The target, an HTH cro/C1-type domain-containing protein: MQTKIAQYRKEQKVTQEELAEAVNVTRQTIISLENGKYKASLILAHKIAQFFGVTIEEMIIFDREDENI

The starting binder, an antibody Fv: VH: EVQLVESGGGLVQPGGSLRLSCAASGFTFSNYRDTWVRQAPGKGLEWVSYILDPGDLIYYADSVKGRFTISRDNSKNTLYLQMNSLRAEDTAVYYCAREPLSPKLADFGVWGQGTLVTVSS VL: DIQMTQSPSSLSASVGDRVTITCQASQDIEDDLNWYQQKPGKAPKLLIYDATNLATGVPSRFSGSGSGTDFTFTISSLQPEDIATYYCQQDHTSKRTFGQGTKVEIK

This is the structural model for those sequences.
Amino acid sequence: MQTKIAQYRKEQKVTQEELAEAVNVTRQTIISLENGKYKASLILAHKIAQFFGVTIEEMIIFDREDENI
Amino acid sequence: EVQLVESGGGLVQPGGSLRLSCAASGFTFSNYRDTWVRQAPGKGLEWVSYILDPGDLIYYADSVKGRFTISRDNSKNTLYLQMNSLRAEDTAVYYCAREPLSPKLADFGVWGQGTLVTVSS
Amino acid sequence: DIQMTQSPSSLSASVGDRVTITCQASQDIEDDLNWYQQKPGKAPKLLIYDATNLATGVPSRFSGSGSGTDFTFTISSLQPEDIATYYCQQDHTSKRTFGQGTKVEIK
Repeated sequence: MQTKIAQYRKEQKVTQEELAEAVNVTRQTIISLENGKYKASLILAHKIAQFFGVTIEEMIIFDREDENI
Repeated sequence: EVQLVESGGGLVQPGGSLRLSCAASGFTFSNYRDTWVRQAPGKGLEWVSYILDPGDLIYYADSVKGRFTISRDNSKNTLYLQMNSLRAEDTAVYYCAREPLSPKLADFGVWGQGTLVTVSS
Repeated sequence: DIQMTQSPSSLSASVGDRVTITCQASQDIEDDLNWYQQKPGKAPKLLIYDATNLATGVPSRFSGSGSGTDFTFTISSLQPEDIATYYCQQDHTSKRTFGQGTKVEIK
């Protein structure tokens, strides 16, 4: 799973701490999401997408492994 | 055109309180960071606090945390700074600034002209 | 808190000279560094954001470079109207911090 979270966050000049607080997670969770080390829950992905004003599909790029449920 | 106008500065004794206001006008965008920055006479700039829209996220410099409260009234497009337990080292010109979340906008980094707060016995 | 250290604290140069100011962060701040100009008696004005990007309406003689901890601000050809104090400021963390400033004067 790859994301555009870091791209959207930097385009809006939002800090990792600000985003974490806005969606009620730790800053470390945001770091892990941005580095591709963590798969967001549906609710968390929704909150982040709403914060940026984009769709989940604009924000998250699923790869072949993500499609093998 | 965008404008920010600060008011509410003045002379106050140590331990006193003041409320600063920053009236904003002429903005055509949403989602911004409303900021207070201060400058003691003959000194450099010191960030004090901001409030981020969206989310109403609030952050303070350690030097003012617990004594100062930032707030905003969106119906009046006005930013406030409530300053309690004032100390001599709080003496400064206080600037407000409104920063859009996209620095590419033409009105990025708008600042007011400042209001002087003097804390003296 | 992230400390920002500017060098030099002041300088004098002639019109047309290249002026260079450096800013060092106490930890890695990526490219999250801004440069402000403050003329005497005026509010600060943003010149450079995200280390290298010119703010709207800022003359091209101003530029910035660097990433991580070491940043440079350059005026390629100093003009009389550039007399000011220049500040770096990090916005990598929510608690912003400014450098102590660099006063630029004309000889």

The site lay along two target helices and the loop between them, which runs from Lys13 to Thr15. It was a highly charged surface, with Lys10 and Lys13 on the basic side and Glu17, Glu18 and Glu21 on the acidic side. At the start, the heavy chain mostly covered the glutamates, while acidic light-chain residues met the lysines. Residues are numbered sequentially along each chain. Every structure and binding effect here was predicted by computer, and none was measured at the bench. Each candidate was built on the best design so far, which we'll call the template, and compared with it.

With the first swap, light-chain Asp50Leu, predicted affinity for the target decreased. Asp50, in CDR-L2, had formed a salt bridge with target Lys13. Leucine rested against target Lys10 instead, and heavy-chain Pro103 also lost its contact with Lys13. A hydrocarbon side chain was probably a poor substitute for a charge partner between these lysines, and the template stayed as it was.

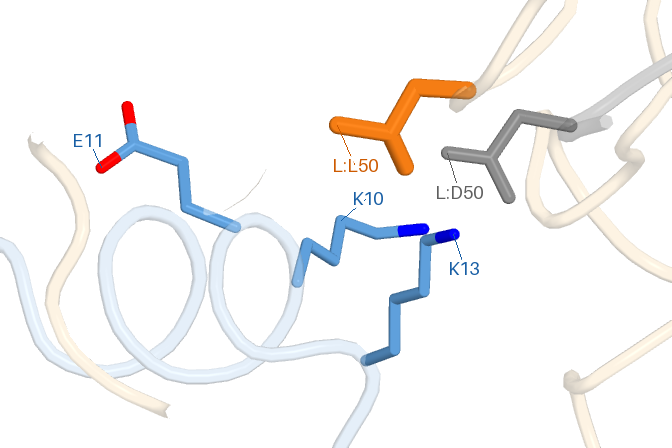
Light-chain Asp50Leu near target Lys10, Glu11 and Lys13, with the old side chain gray, the new one orange and the target's residues blue. Throughout, dashed lines are the polar contacts of just the one model drawn; the description keeps to bonds found in a majority of the models.

The outcome of heavy-chain Arg33Ser with heavy-chain Tyr59Leu was a large loss of predicted binding. Arg33, in CDR-H1, had hydrogen-bonded to the backbone of target Lys13 and paired with Glu18. Tyr59, in CDR-H2, had lain against target Glu17 and Glu18 and hydrogen-bonded to Glu21. Serine lacks arginine's reach and charge, and leucine has no hydroxyl. This candidate could not be placed reliably on the target, and either swap may have been responsible.

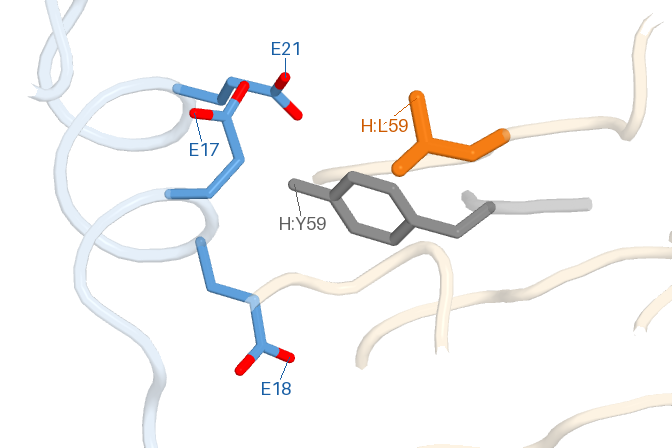
Heavy-chain Tyr59Leu, shown with target Glu17, Glu18 and Glu21.

Introduced together, heavy-chain Leu52Phe and light-chain Asp91Leu gave a computed affinity that was roughly conserved. Phenylalanine, in CDR-H2, leaned on target Glu18 as leucine had. In CDR-L3, position 91 gave up its salt bridge to target Lys13 and only grazed Thr15, while heavy-chain Tyr59 lost touch with Glu17. That salt bridge looked dispensable, though the two swaps could have offset each other. Neither was kept.

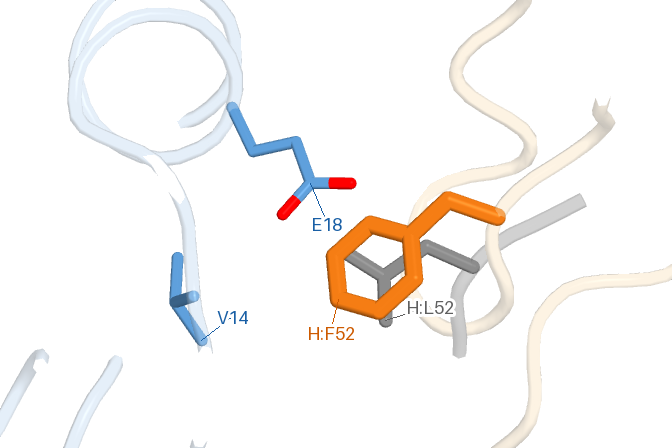
Heavy-chain Leu52Phe, shown with target Val14 and Glu18.

Heavy-chain Leu52Ile yielded a binder predicted to grip the target less firmly than the template. Leucine had sat against target Glu18, and with isoleucine the binding pose became uncertain. The two are isomers, but isoleucine branches right next to the backbone. Since phenylalanine had kept the contact, that early branch was a likelier problem than size.

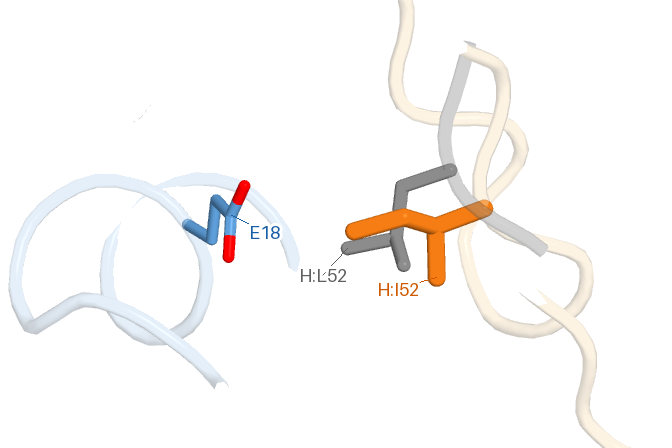
Heavy-chain Leu52Ile beside target Glu18.

When heavy-chain Arg33Ile was combined with heavy-chain Pro103Glu, expected affinity fell sharply. Isoleucine could supply neither the hydrogen bond to the target Lys13 backbone nor the salt bridge to Glu18. Glutamate replaced a CDR-H3 proline that had rested on Lys13, and no dependable pose emerged. Both candidates lacking Arg33 had now fared badly, which suggested that it mattered, although each carried a second swap.

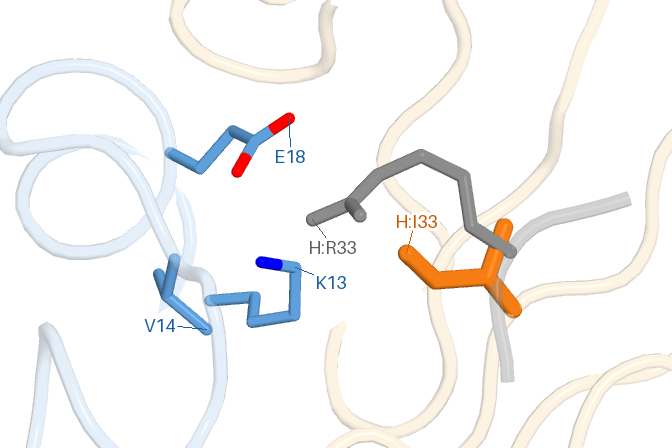
Heavy-chain Arg33Ile, shown with target Lys13, Val14 and Glu18.

The result of heavy-chain Leu57Lys was a steep drop in modelled binding. Leu57, in CDR-H2, had nestled against target Glu18, Glu21 and Ala22. A lysine might seem a natural partner for those glutamates, yet the complex could no longer be modelled with confidence. Leucine was presumably covering Ala22 and the hydrocarbon stems of the acidic side chains, a job that suits a compact nonpolar residue.

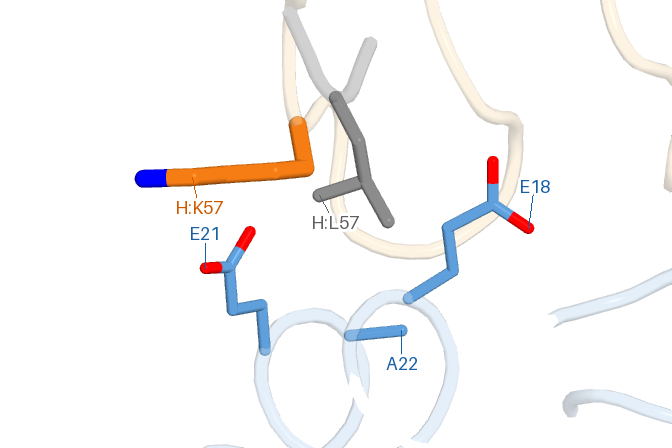
Heavy-chain Leu57Lys, shown with target Glu18, Glu21 and Ala22.

On its own, light-chain Asp50His gave a predicted affinity that was compromised. The aspartate that had paired with target Lys13 was gone, and where the binder sat was left in doubt. Histidine is polar but offers no negative charge. Taken with the leucine result, this suggested that polarity alone was not enough at position 50.

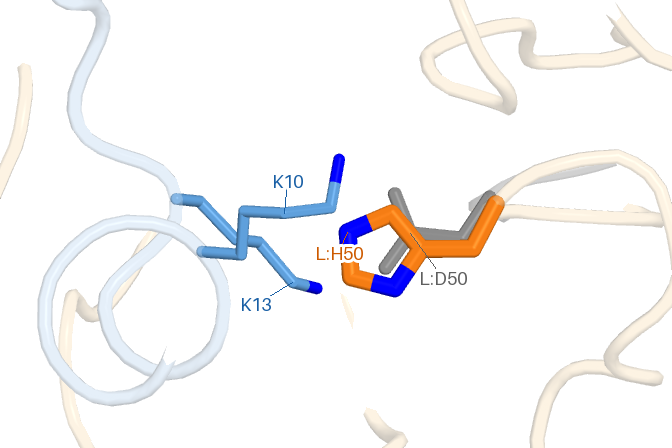
Light-chain Asp50His near target Lys10 and Lys13.

Light-chain Thr93Arg yielded a binder predicted to hold the target more firmly. Threonine, in CDR-L3, had only brushed target Thr15. Arginine reached farther, forming a salt bridge with Glu17 and lying against both Glu17 and Arg27. Next door, light-chain Ser94 traded its hydrogen bond with Glu17 for one involving the backbone. The new contacts apparently outweighed the like charge of target Arg27 close by, and this candidate became the template.

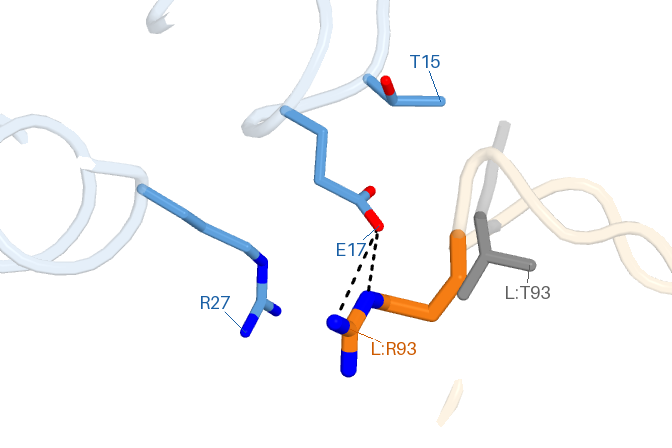
Light-chain Thr93Arg, shown with target Thr15, Glu17 and Arg27.

With heavy-chain Tyr50Ile, computed affinity decreased greatly. Tyr50, in CDR-H2, had both pressed against target Glu18 and hydrogen-bonded to it. Isoleucine has neither the flat ring nor the hydroxyl, and the candidate had no trustworthy pose. Glu18 seemed to need this close polar partner, though the swap could not separate the ring's role from the hydroxyl's.

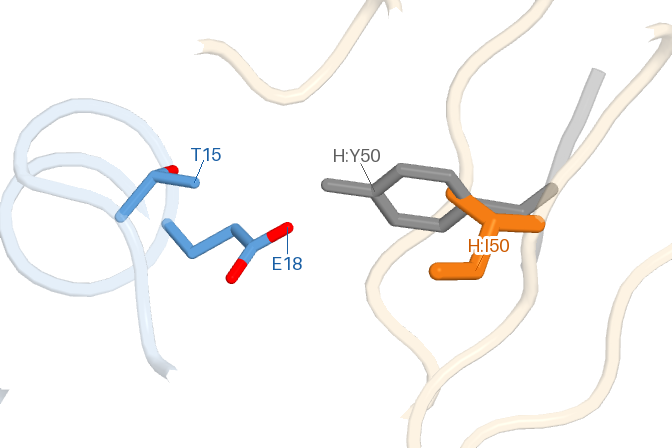
Heavy-chain Tyr50Ile, shown with target Thr15 and Glu18.

The outcome of heavy-chain Asp53Ser with heavy-chain Lys104Glu was no real change in predicted binding. Neither position 53 in CDR-H2 nor position 104 in CDR-H3 made a lasting contact with the target, before or after, which probably explains why altering their charges did so little. Heavy-chain Pro103 picked up a contact with target Glu11, to no clear benefit, and the template was retained.

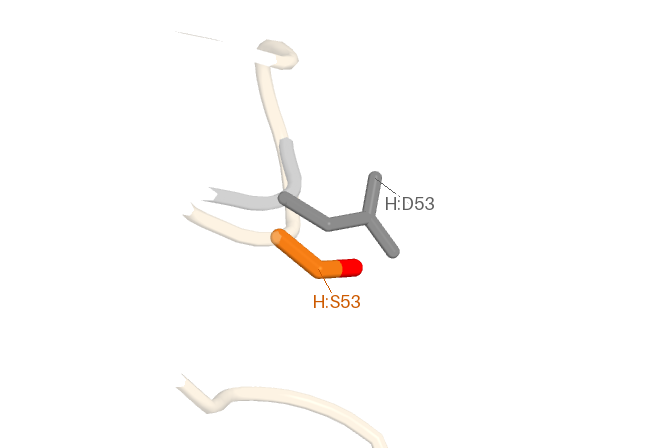
Heavy-chain Asp53Ser, with no target residue near enough to be drawn.

Introduced as a pair, heavy-chain Pro103Arg and heavy-chain Lys104Glu gave a modelled affinity that was improved. Proline had rested on target Lys13. Arginine lay against Glu11 instead, and its backbone hydrogen-bonded to the backbone of that residue. Glu104 still had no settled contact. Position 103 was therefore the likelier source of the gain, although the arginine was not tried without Glu104. Both swaps went into the template.

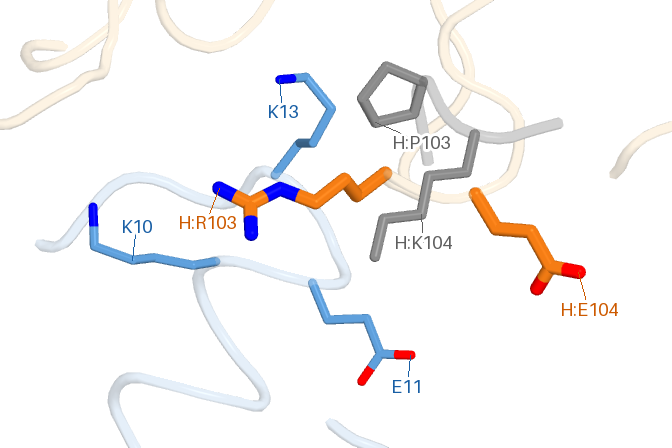
Heavy-chain Pro103Arg and Lys104Glu near target Lys10, Glu11 and Lys13, with the old binder laid onto the new pose.

Heavy-chain Arg103Gly yielded a binder expected to grip the target far less firmly than this template. Both the side-chain contact and the backbone hydrogen bond with target Glu11 disappeared, and light-chain Asp91 lost its salt bridge to Lys13. Glycine can make backbone hydrogen bonds perfectly well, so the arginine side chain had probably helped hold the loop in position. As a lone swap, this showed that the predicted binding now depended on residue 103.

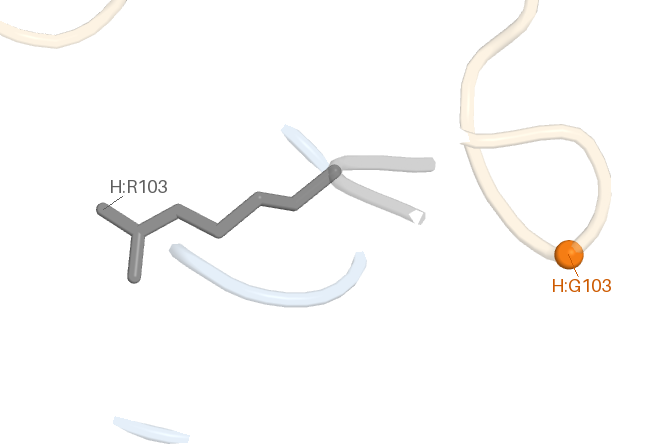
Heavy-chain Arg103Gly, with the old binder laid onto the new pose and no target residue close enough to appear.

When heavy-chain Leu52Met came with light-chain Arg93Gly, predicted affinity dropped a long way. Methionine kept the contact with target Glu18 and added one with Phe51. Glycine, however, gave up the salt bridge to Glu17 and the contact with Arg27, merely skimming Thr15, and the backbone hydrogen bond between light-chain Ser94 and Glu17 went too. The lost contacts pointed to position 93, in line with the earlier gain there, but methionine's share remained unknown.

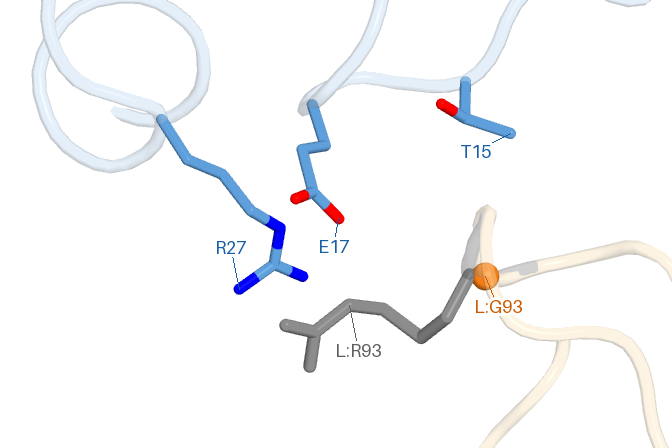
Light-chain Arg93Gly, shown with target Thr15, Glu17 and Arg27.

The result of heavy-chain Arg103Asp with light-chain Asp50Gln was a large loss of computed binding. Asp103 left target Glu11 and formed a salt bridge with Lys13. Gln50 surrendered its own bridge to Lys13 and only just reached Lys10, and the binder shifted on the target. Giving Lys13 an acidic partner from another loop evidently did not make up for what was removed, though the cost could not be divided between the swaps.

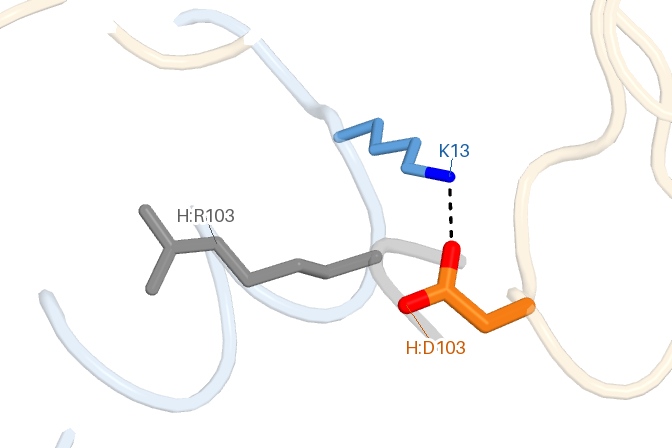
Heavy-chain Arg103Asp beside target Lys13, with the old binder laid onto the new pose.

Introduced side by side in CDR-L3, light-chain Asp91Thr and His92Phe gave a predicted affinity that was improved. Thr91 dropped the salt bridge to target Lys13 and lightly touched Thr15. His92 had grazed target Thr15 and Arg27, and phenylalanine extended that faint contact to Gln16 and Glu17. Such slight contacts did not really explain the gain, and neither swap was tried alone. The result did agree with the earlier hint that Asp91 was dispensable, and both swaps joined the template.

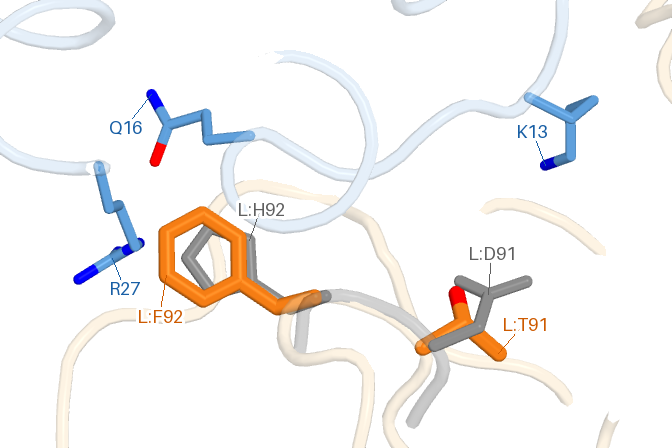
Light-chain His92Phe and Asp91Thr, shown with target Lys13, Gln16 and Arg27.

Heavy-chain Ser102Asn with light-chain Phe92Ser yielded a binder modelled to hold the target less firmly. Asn102, in CDR-H3, skimmed target Glu11, Gln12 and Lys13 just as serine had. Ser92 retained only a faint touch on Thr15, and its neighbor, light-chain Arg93, lost both its close fit and its salt bridge with Glu17. The phenyl ring may have been steadying that arginine, although an effect of Asn102 could not be excluded. The template stayed unchanged.

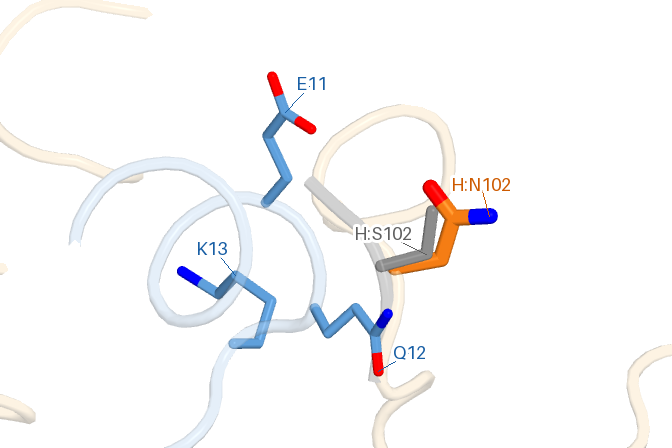
Heavy-chain Ser102Asn, shown with target Glu11, Gln12 and Lys13.

The best design overall carried heavy-chain Pro103Arg and Lys104Glu together with light-chain Asp91Thr, His92Phe and Thr93Arg. It was predicted to bind far better than the starting antibody, and its interface was modelled with confidence.

Its sequence: VH: EVQLVESGGGLVQPGGSLRLSCAASGFTFSNYRDTWVRQAPGKGLEWVSYILDPGDLIYYADSVKGRFTISRDNSKNTLYLQMNSLRAEDTAVYYCAREPLSRELADFGVWGQGTLVTVSS VL: DIQMTQSPSSLSASVGDRVTITCQASQDIEDDLNWYQQKPGKAPKLLIYDATNLATGVPSRFSGSGSGTDFTFTISSLQPEDIATYYCQQTFRSKRTFGQGTKVEIK

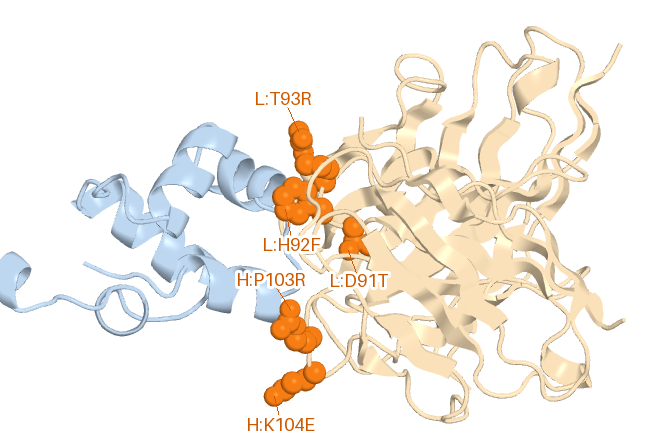
The whole final complex, with the target pale blue, the binder pale orange and the side chains that differ from the start as orange spheres.

So what does this target want from a binder? The predictions favored a close-fitting heavy-chain cluster around target Glu18 and Glu21: arginine at 33, tyrosines at 50 and 59, and leucines at 52 and 57. The evidence was most direct for Tyr50, Leu52 and Leu57, which were each swapped alone. On the basic side, they favored aspartate at light-chain 50 for target Lys13. Light-chain Glu30, Asp31 and Asp32 paired with target Lys10 in both the starting and final designs, but were never varied.

At the edges of the site, the predictions favored long arginine side chains, at light-chain 93 for target Glu17 and at heavy-chain 103 for target Glu11. Threonine and phenylalanine were favored as a pair at light-chain 91 and 92. The predictions argued against removing the charge at light-chain 50, putting isoleucine at heavy-chain 50 or 52, and trimming either edge arginine to glycine. They also warned against matching charges without regard to fit, since heavy-chain 57, despite the glutamates beside it, did much better with leucine than with lysine.